Target, hypoxanthine phosphoribosyltransferase from Candidatus Woesearchaeota: MKHFVRCDELLLDSMRLARKVWNSGYRPTYLLALWRGGTPIGVCVHEFFKRKGESMNHLAIKAESYLVKNGGKDNEIVQLGPMNIKICPGDRLLIVDDVYASGAQIERLLDVLRERVKLKDVEARIAVLYHKPQDNGATPDYFLHETQDFIVFPHELTQMNDAELGEHEPEVAQLLHGD

Starting minibinder: MLSKKEQKELYRLLLKVAERLIEVFEEIRKKNGDDDDDDDDDEMLIMAYRMRRYIRRNPKKVIKAFEKLS

The two are predicted to dock like this:
């Protein structure tokens, strides 16, 4: 079943997520927003904290994944793009994304990051809009919704067929197909 | 429930976020130039423009939606 997220819904949920992190008392010094879906959420969280009087460093982090086929089986490999981050002892990370399922991509991100900065114990917390629980029991530190639905975010136009685009994003359909 | 002052502050914050998203994604697209496989930059920029347009055209609806969720 598909759940289509509207732009205003995304913005509102991002502010609700920011408030949830704020109310927990956690005050990150670095906000790492995963490209693509985490980026608008991360900007919202950053601006929310700024309005509350807290500044943090904000970075968009690109984590690339691709499928490697081995005898008819697909394997997902996650690679992190270049990161120009100066993290020191005592920094606190907030990783922001749209959906958290197995958590594997974020675990690899943290492993690579901690190795590059030579800080095995840097504190990190994970904030997402949607948690898709898996059998491994992994869970983010903050989330708004739990679901098993396939979620289509407003920037994921390639996940919509023409009928779905016409129904849910008529203005975008006109921009993409109109001449 | 939000006071009228808090509603105005929320509206201005949401609009500022949308404007900053536009700036961010325009910079990304500009630096990447002609990215052959990456329609992602265009989709993100379109979304950011739509967010700003929606907020600017519907201030009362935006505030009302946020009040329901607070």

All structures and binding changes were computed, not measured, and reflect how a predictive model judged each variant's interface.

## Trial 1

L21V+D40A+M51I+L69V ranked far worse than the starting design, which remained the running best. The variant could not be placed reliably on the target. Binder L21 had rested against target P40 and V43, and binder D40 had formed a salt bridge with target R36. Shortening the first and removing the charge of the second may have weakened these contacts, but no substitution was tested alone.

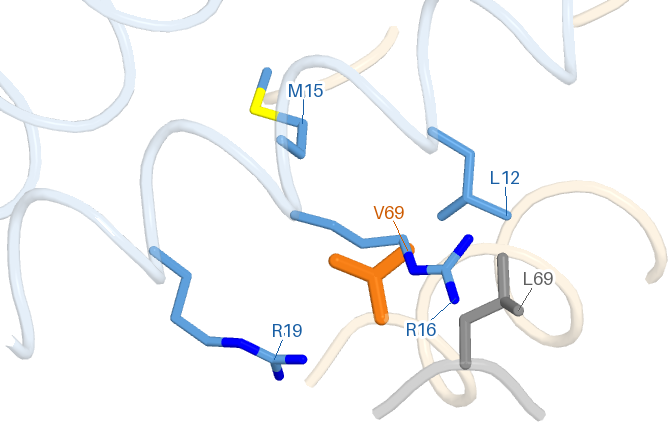
Binder L69V, overlaid on the earlier pose near target L12, M15, R16 and R19, with the old side chain gray, the new one orange and target residues blue. Dashes in these pictures mark polar contacts in a single prediction; only those that persist from model to model count as bonds in the text.

## Trial 2

R12K+L21F+M44I+R50H was expected to be a much weaker binder and was discarded. No dependable binding arrangement emerged. Binder M44 had contacted target W35, R36, P40 and H155, a site that branched isoleucine might fit poorly. Histidine, shorter and mostly neutral, was also unlikely to preserve the salt bridge from binder R50 to target E169.

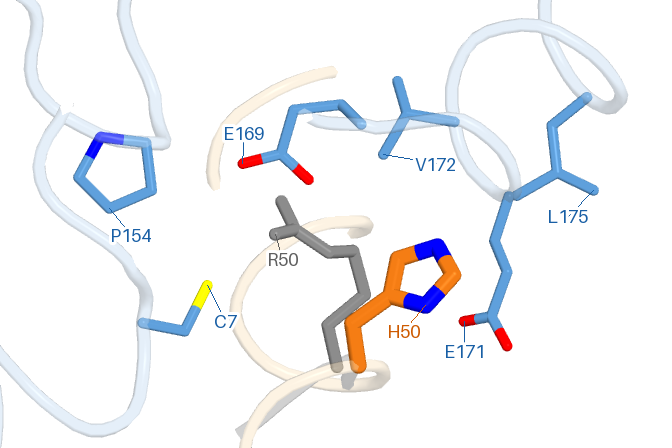
Binder R50H, overlaid on the earlier pose near target C7, E169 and V172.

## Trial 3

L13K+M51L+L69D+S70E ranked far worse, leaving the starting design in place. Its position on the target was uncertain. Binder L13 had lain against target M15, E47 and R51, and binder L69 against target R16. Replacing both leucines with charged residues plausibly sacrificed nonpolar contact, despite the opposite charges nearby.

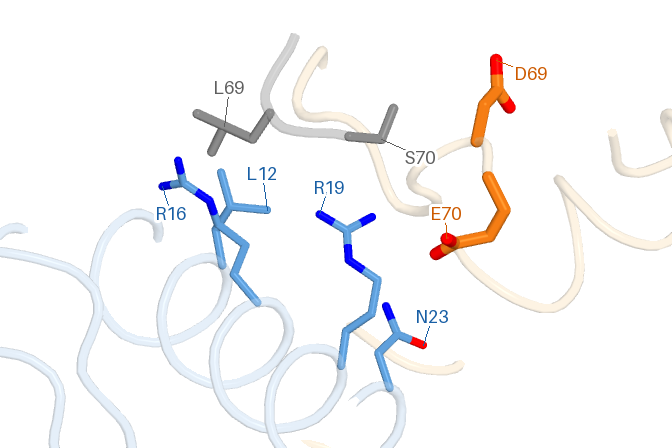
Binder L69D+S70E, overlaid on the earlier pose near target L12, R16, R19 and N23.

## Trial 4

V17W ranked worse and was not kept. The binder's valine had touched target C44 and E47, whereas tryptophan touched M15 and E47. Binder L13 lost its contacts with target M15 and E47, and binder L14 also lost M15. The large ring appeared to crowd out its neighbours on the first helix.

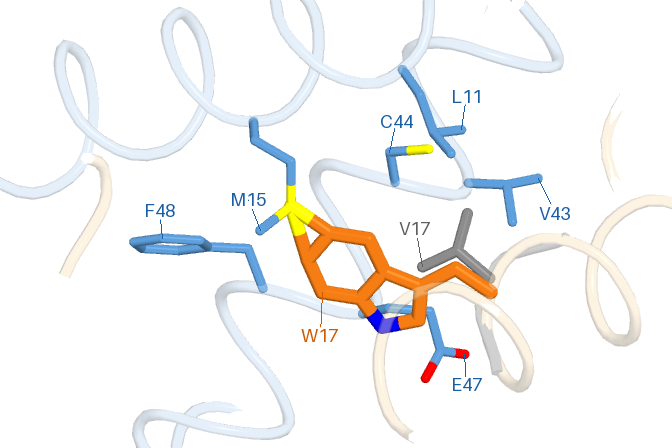
Binder V17W with target M15, V43, C44, E47 and F48.

## Trial 5

L14F+L69I was expected to be a stronger binder and became the running best. Binder F14 retained target M15 but lost L11, which binder M51 now reached. Binder L69 had contacted target R16 and made a backbone hydrogen bond to R19; I69 instead nestled against target M15, R16 and R19. This broader packing may have helped, although either substitution could have supplied the gain.

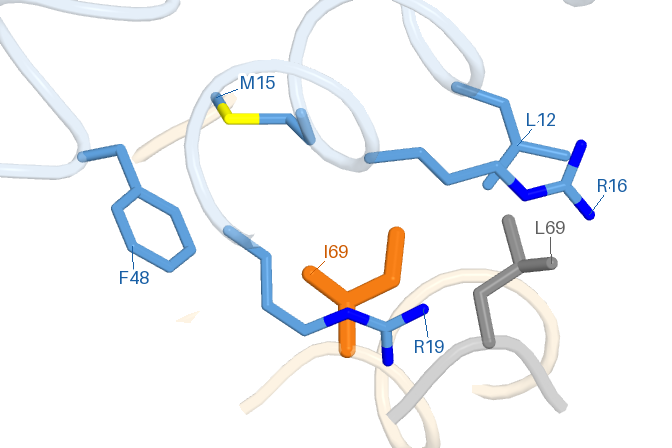
Binder L69I near target M15, R16 and R19, with the old binder overlaid on the new pose.

## Trial 6

L10Y+M44I+M47Q+A65V ranked far worse than the new running best and was dropped. The modelled complex was too uncertain to interpret. Binder M47 had sat among target L10, P40, P154 and H155, largely nonpolar surroundings that would probably suit glutamine's amide poorly. M44I appeared in a second large decline, again alongside other substitutions.

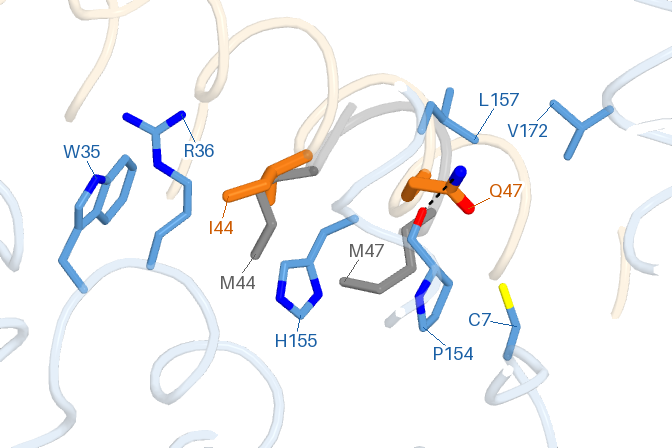
Binder M44I+M47Q with target W35, R36, P154 and H155.

## Trial 7

With A65E+F66Q, the design was expected to be a weaker binder, and the running best stood. Binder E65 traded alanine's contact with target L12 for a position near the similarly charged target D8. Binder Q66 kept target L12 but lost M15, while binder I69 gained L12. Charge repulsion, loss of aromatic packing or both could explain the decline.

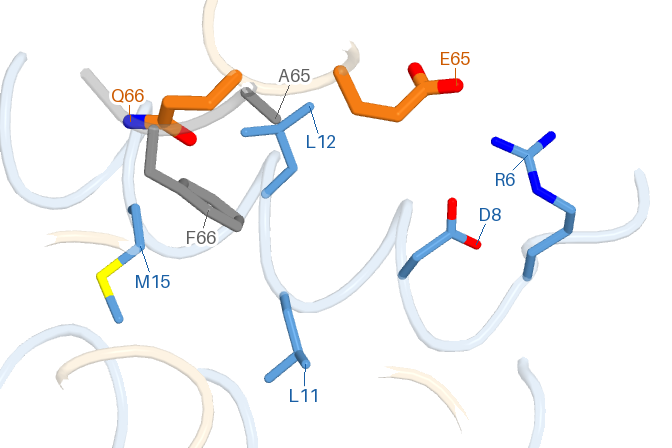
Binder A65E+F66Q with target D8, L12 and M15.

## Trial 8

K16E+M44L+R50E+Y54K ranked worse and was set aside. The charge reversals broke salt bridges, leaving binder E16 near target E47 and binder E50 near target E169 and E171. Binder K54 bridged to target E169 but gave up tyrosine's contact with target D8, and binder L44 and F25 both lost contacts, with target R36 and W35 respectively. The new bridge apparently could not offset the repulsion and lost packing.

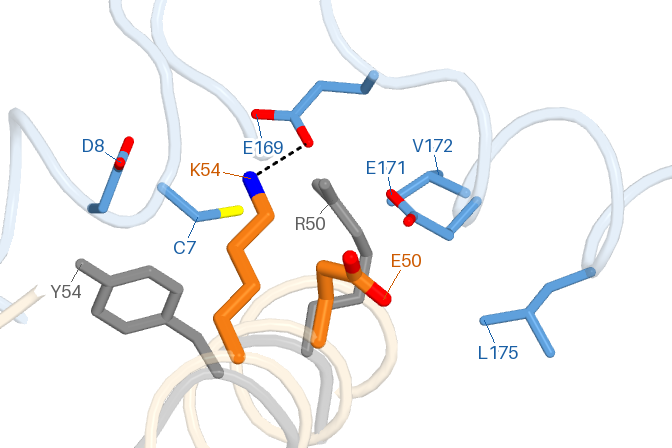
Binder R50E+Y54K with target C7, D8, E169 and E171.

## Trial 9

L21M+D41N+M47R+F66L gave a design expected to be a far weaker binder, so none of its substitutions was retained. No reliable placement was found. M47R introduced a long, charged side chain where methionine had met target L10, P40, P154 and H155. The cost of burying that charge was one possible cause, and removal of the binder F66 ring from target L12 and M15 was another.

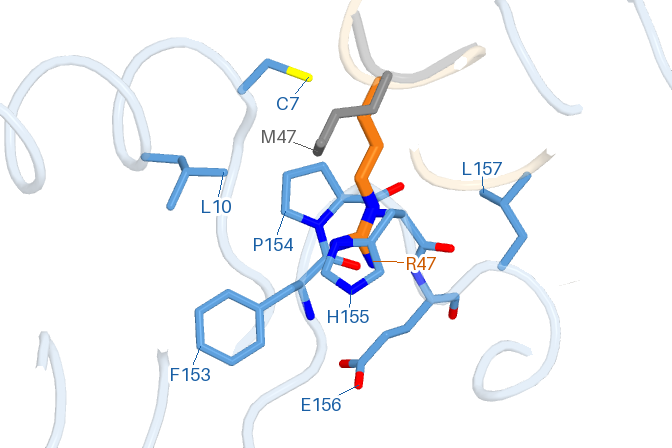
Binder M47R, overlaid on the earlier pose near target L10, P154 and H155.

## Trial 10

F14Y+V24R+K31I+A65G ranked far worse and was rejected. Its contacts could not be assigned with confidence. Tyrosine added a hydroxyl to the binder ring that had lain against target M15, and glycine removed the methyl group that had touched target L12. Binder V24 had only grazed target T39, but the much larger arginine might also have interfered.

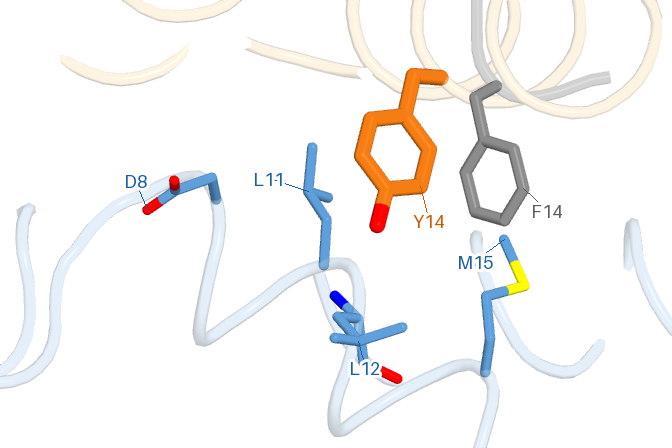
Binder F14Y with target D8, L11, L12 and M15.

## Trial 11

V17P+V24L+R50V+A65G ranked about level with the running best and did not replace it. Binder V50 lost the salt bridge to target E169 but contacted target C7, E171, V172 and L175, and binder L24 reached target L80. Binder P17 touched target V43 and E47, while binder K16 lost its bridge to E47. New nonpolar contacts may have balanced these losses. A65G was tolerated here, suggesting that it alone did not explain trial 10.

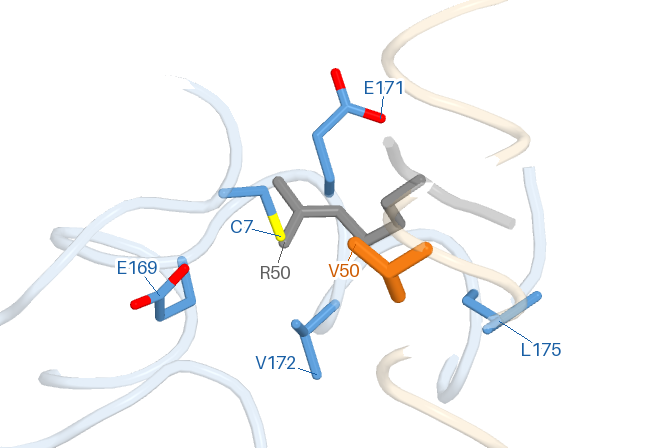
Binder R50V with target C7, E169, E171, V172 and L175.

## Trial 12

R50P+R57N was expected to be a much weaker binder and went no further. The variant had no well-defined position on the target. Binder R50 and R57 had formed salt bridges with target E169 and E171, respectively. Because valine had been tolerated at position 50 in trial 11, losing that arginine seemed an incomplete explanation. Proline may have distorted the second helix, or losing both bridges may have been too costly.

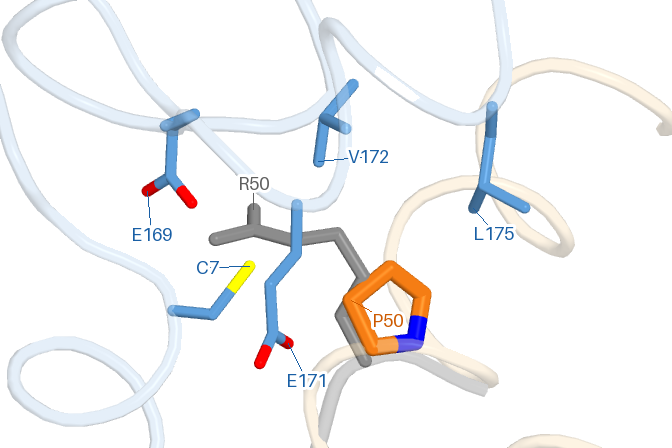
Binder R50P with target C7, E169, E171 and V172.

## Trial 13

L13F alone ranked far better and became the running best. Binder F13 contacted the same target residues as leucine had: M15, E47 and R51. Elsewhere, binder F25 gained target P40 and binder I69 gained target L12, while binder K16 and M44 lost packing against target E47 and W35, respectively. These exchanges did not account for so large a gain. The broader, flat ring may have filled the same site more completely.

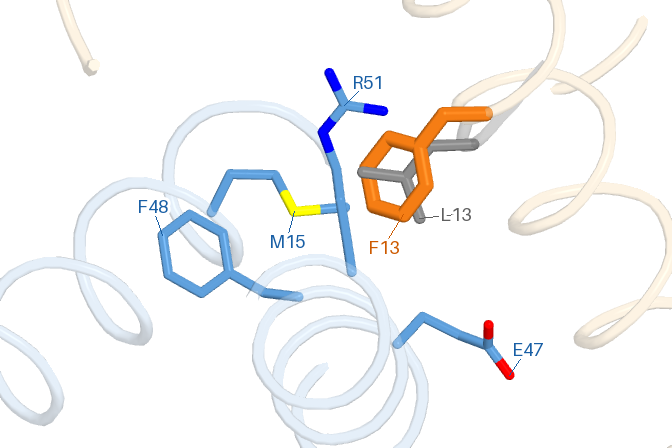
Binder L13F with target M15, E47, F48 and R51.

## Trial 14

V17T+L21M+D40E+S70Q was carried forward, as it was expected to be a stronger binder. Binder T17, similar in shape to valine, kept target M15, C44 and E47, and binder M21 kept target P40 and V43. Binder E40 retained packing and a backbone hydrogen bond with target R36 but lost the salt bridge. Binder Q70 formed a hydrogen bond to target R51, whereas serine had only brushed target R19. Binder F13 also gained target F48, and binder V24 gained target V43 and L80. These additions may have helped, but no single substitution could be credited.

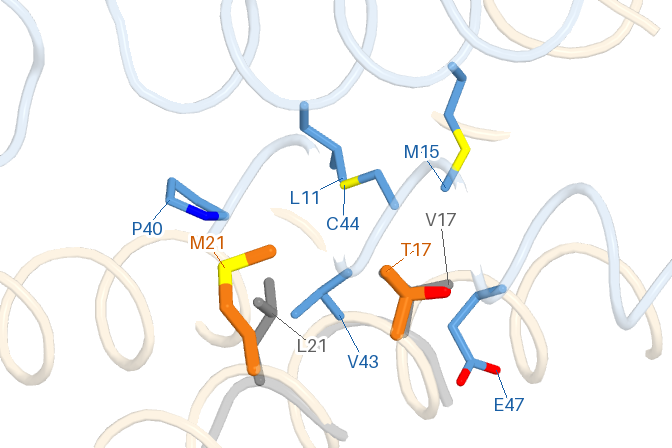
Binder V17T+L21M with target M15, P40, V43, C44 and E47.

## Trial 15

K16R+T17S+R50K+Y54F ranked far worse, and the running best was unchanged. Binder K50 and F54 preserved their predecessors' contacts, and binder R16 scarcely reached target E47. Binder S17, lacking threonine's methyl group, lost target M15 and C44. Binder K31, F66 and I69 also lost contacts with target I77, F48 and R19, respectively. An underfilled site at position 17 was a plausible but unisolated cause.

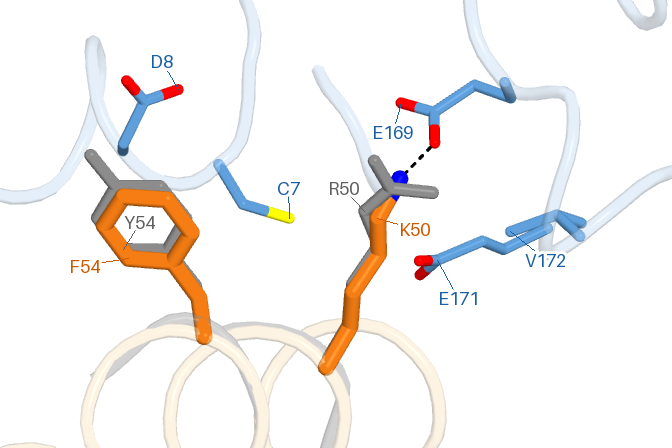
Binder R50K+Y54F with target C7, D8 and E169.

## Trial 16

L10I+E27K+K31E+M47L ranked better and was adopted. Binder L47 kept methionine's contacts with target L10, P40, P154 and H155, consistent with a preference for nonpolar side chains there. Binder I10 stayed peripheral, while binder positions 27 and 31 lost their contacts with target V78 and I77. Binder F66 gained target R51, but binder V24 and I28 lost some packing. The contacts did not clearly explain the improvement.

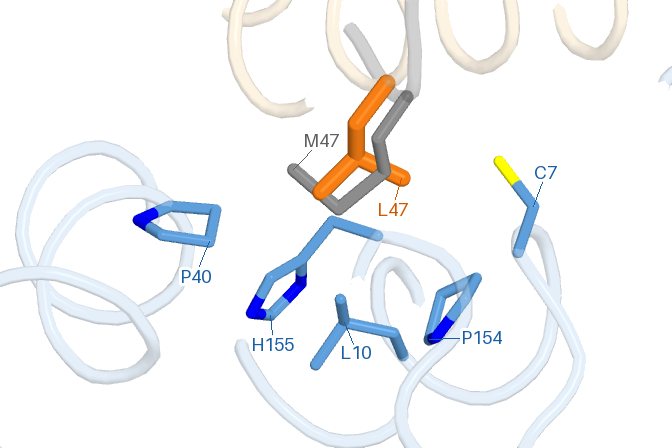
Binder M47L with target C7, L10, P40, P154 and H155.

## The final design and what the predictions favored

The trial 16 design was the best overall and ranked far better than the start. It combined the substitutions of trials 5, 13, 14 and 16.

Final sequence: MLSKKEQKEIYRFFLKTAERMIEVFEKIRKENGDDDDDDEDDEMLILAYRMRRYIRRNPKKVIKAFEKIQ

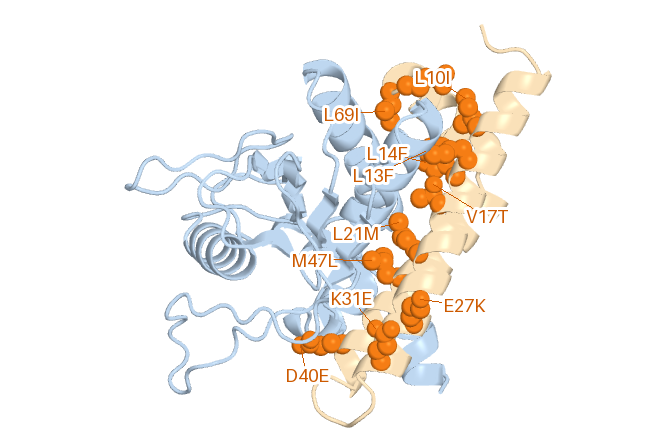
The whole final complex, with the target pale blue, the binder pale orange and side chains that differ from the start as orange spheres.

The predictions favored nonpolar packing around target M15, supplied by binder F13, F14, F66 and I69. Phenylalanine at position 13 had the clearest support, being the only gain isolated by a single substitution. Binder position 17 suited a compact, branched valine or threonine. Around target P40 and H155, the favored binder residues were leucine or methionine at 21 and 47, together with the original F25 and M44.

Polar contacts complemented this packing. In the final model, binder E9 and E43 paired with target R51 and R36, binder R50 and R53 paired with target E169 and E171, and binder Q70 hydrogen-bonded to target R51. Individual salt bridges appeared dispensable when other contacts were gained.

The predictions disfavored tryptophan at binder position 17. Other features to avoid were inferred only from combined substitutions: serine at 17, polar or charged replacements at 13, 47, 66 and 69, isoleucine at 44, proline at 50, and acidic residues at 16, 50 or 65, where they faced the target's own acidic side chains.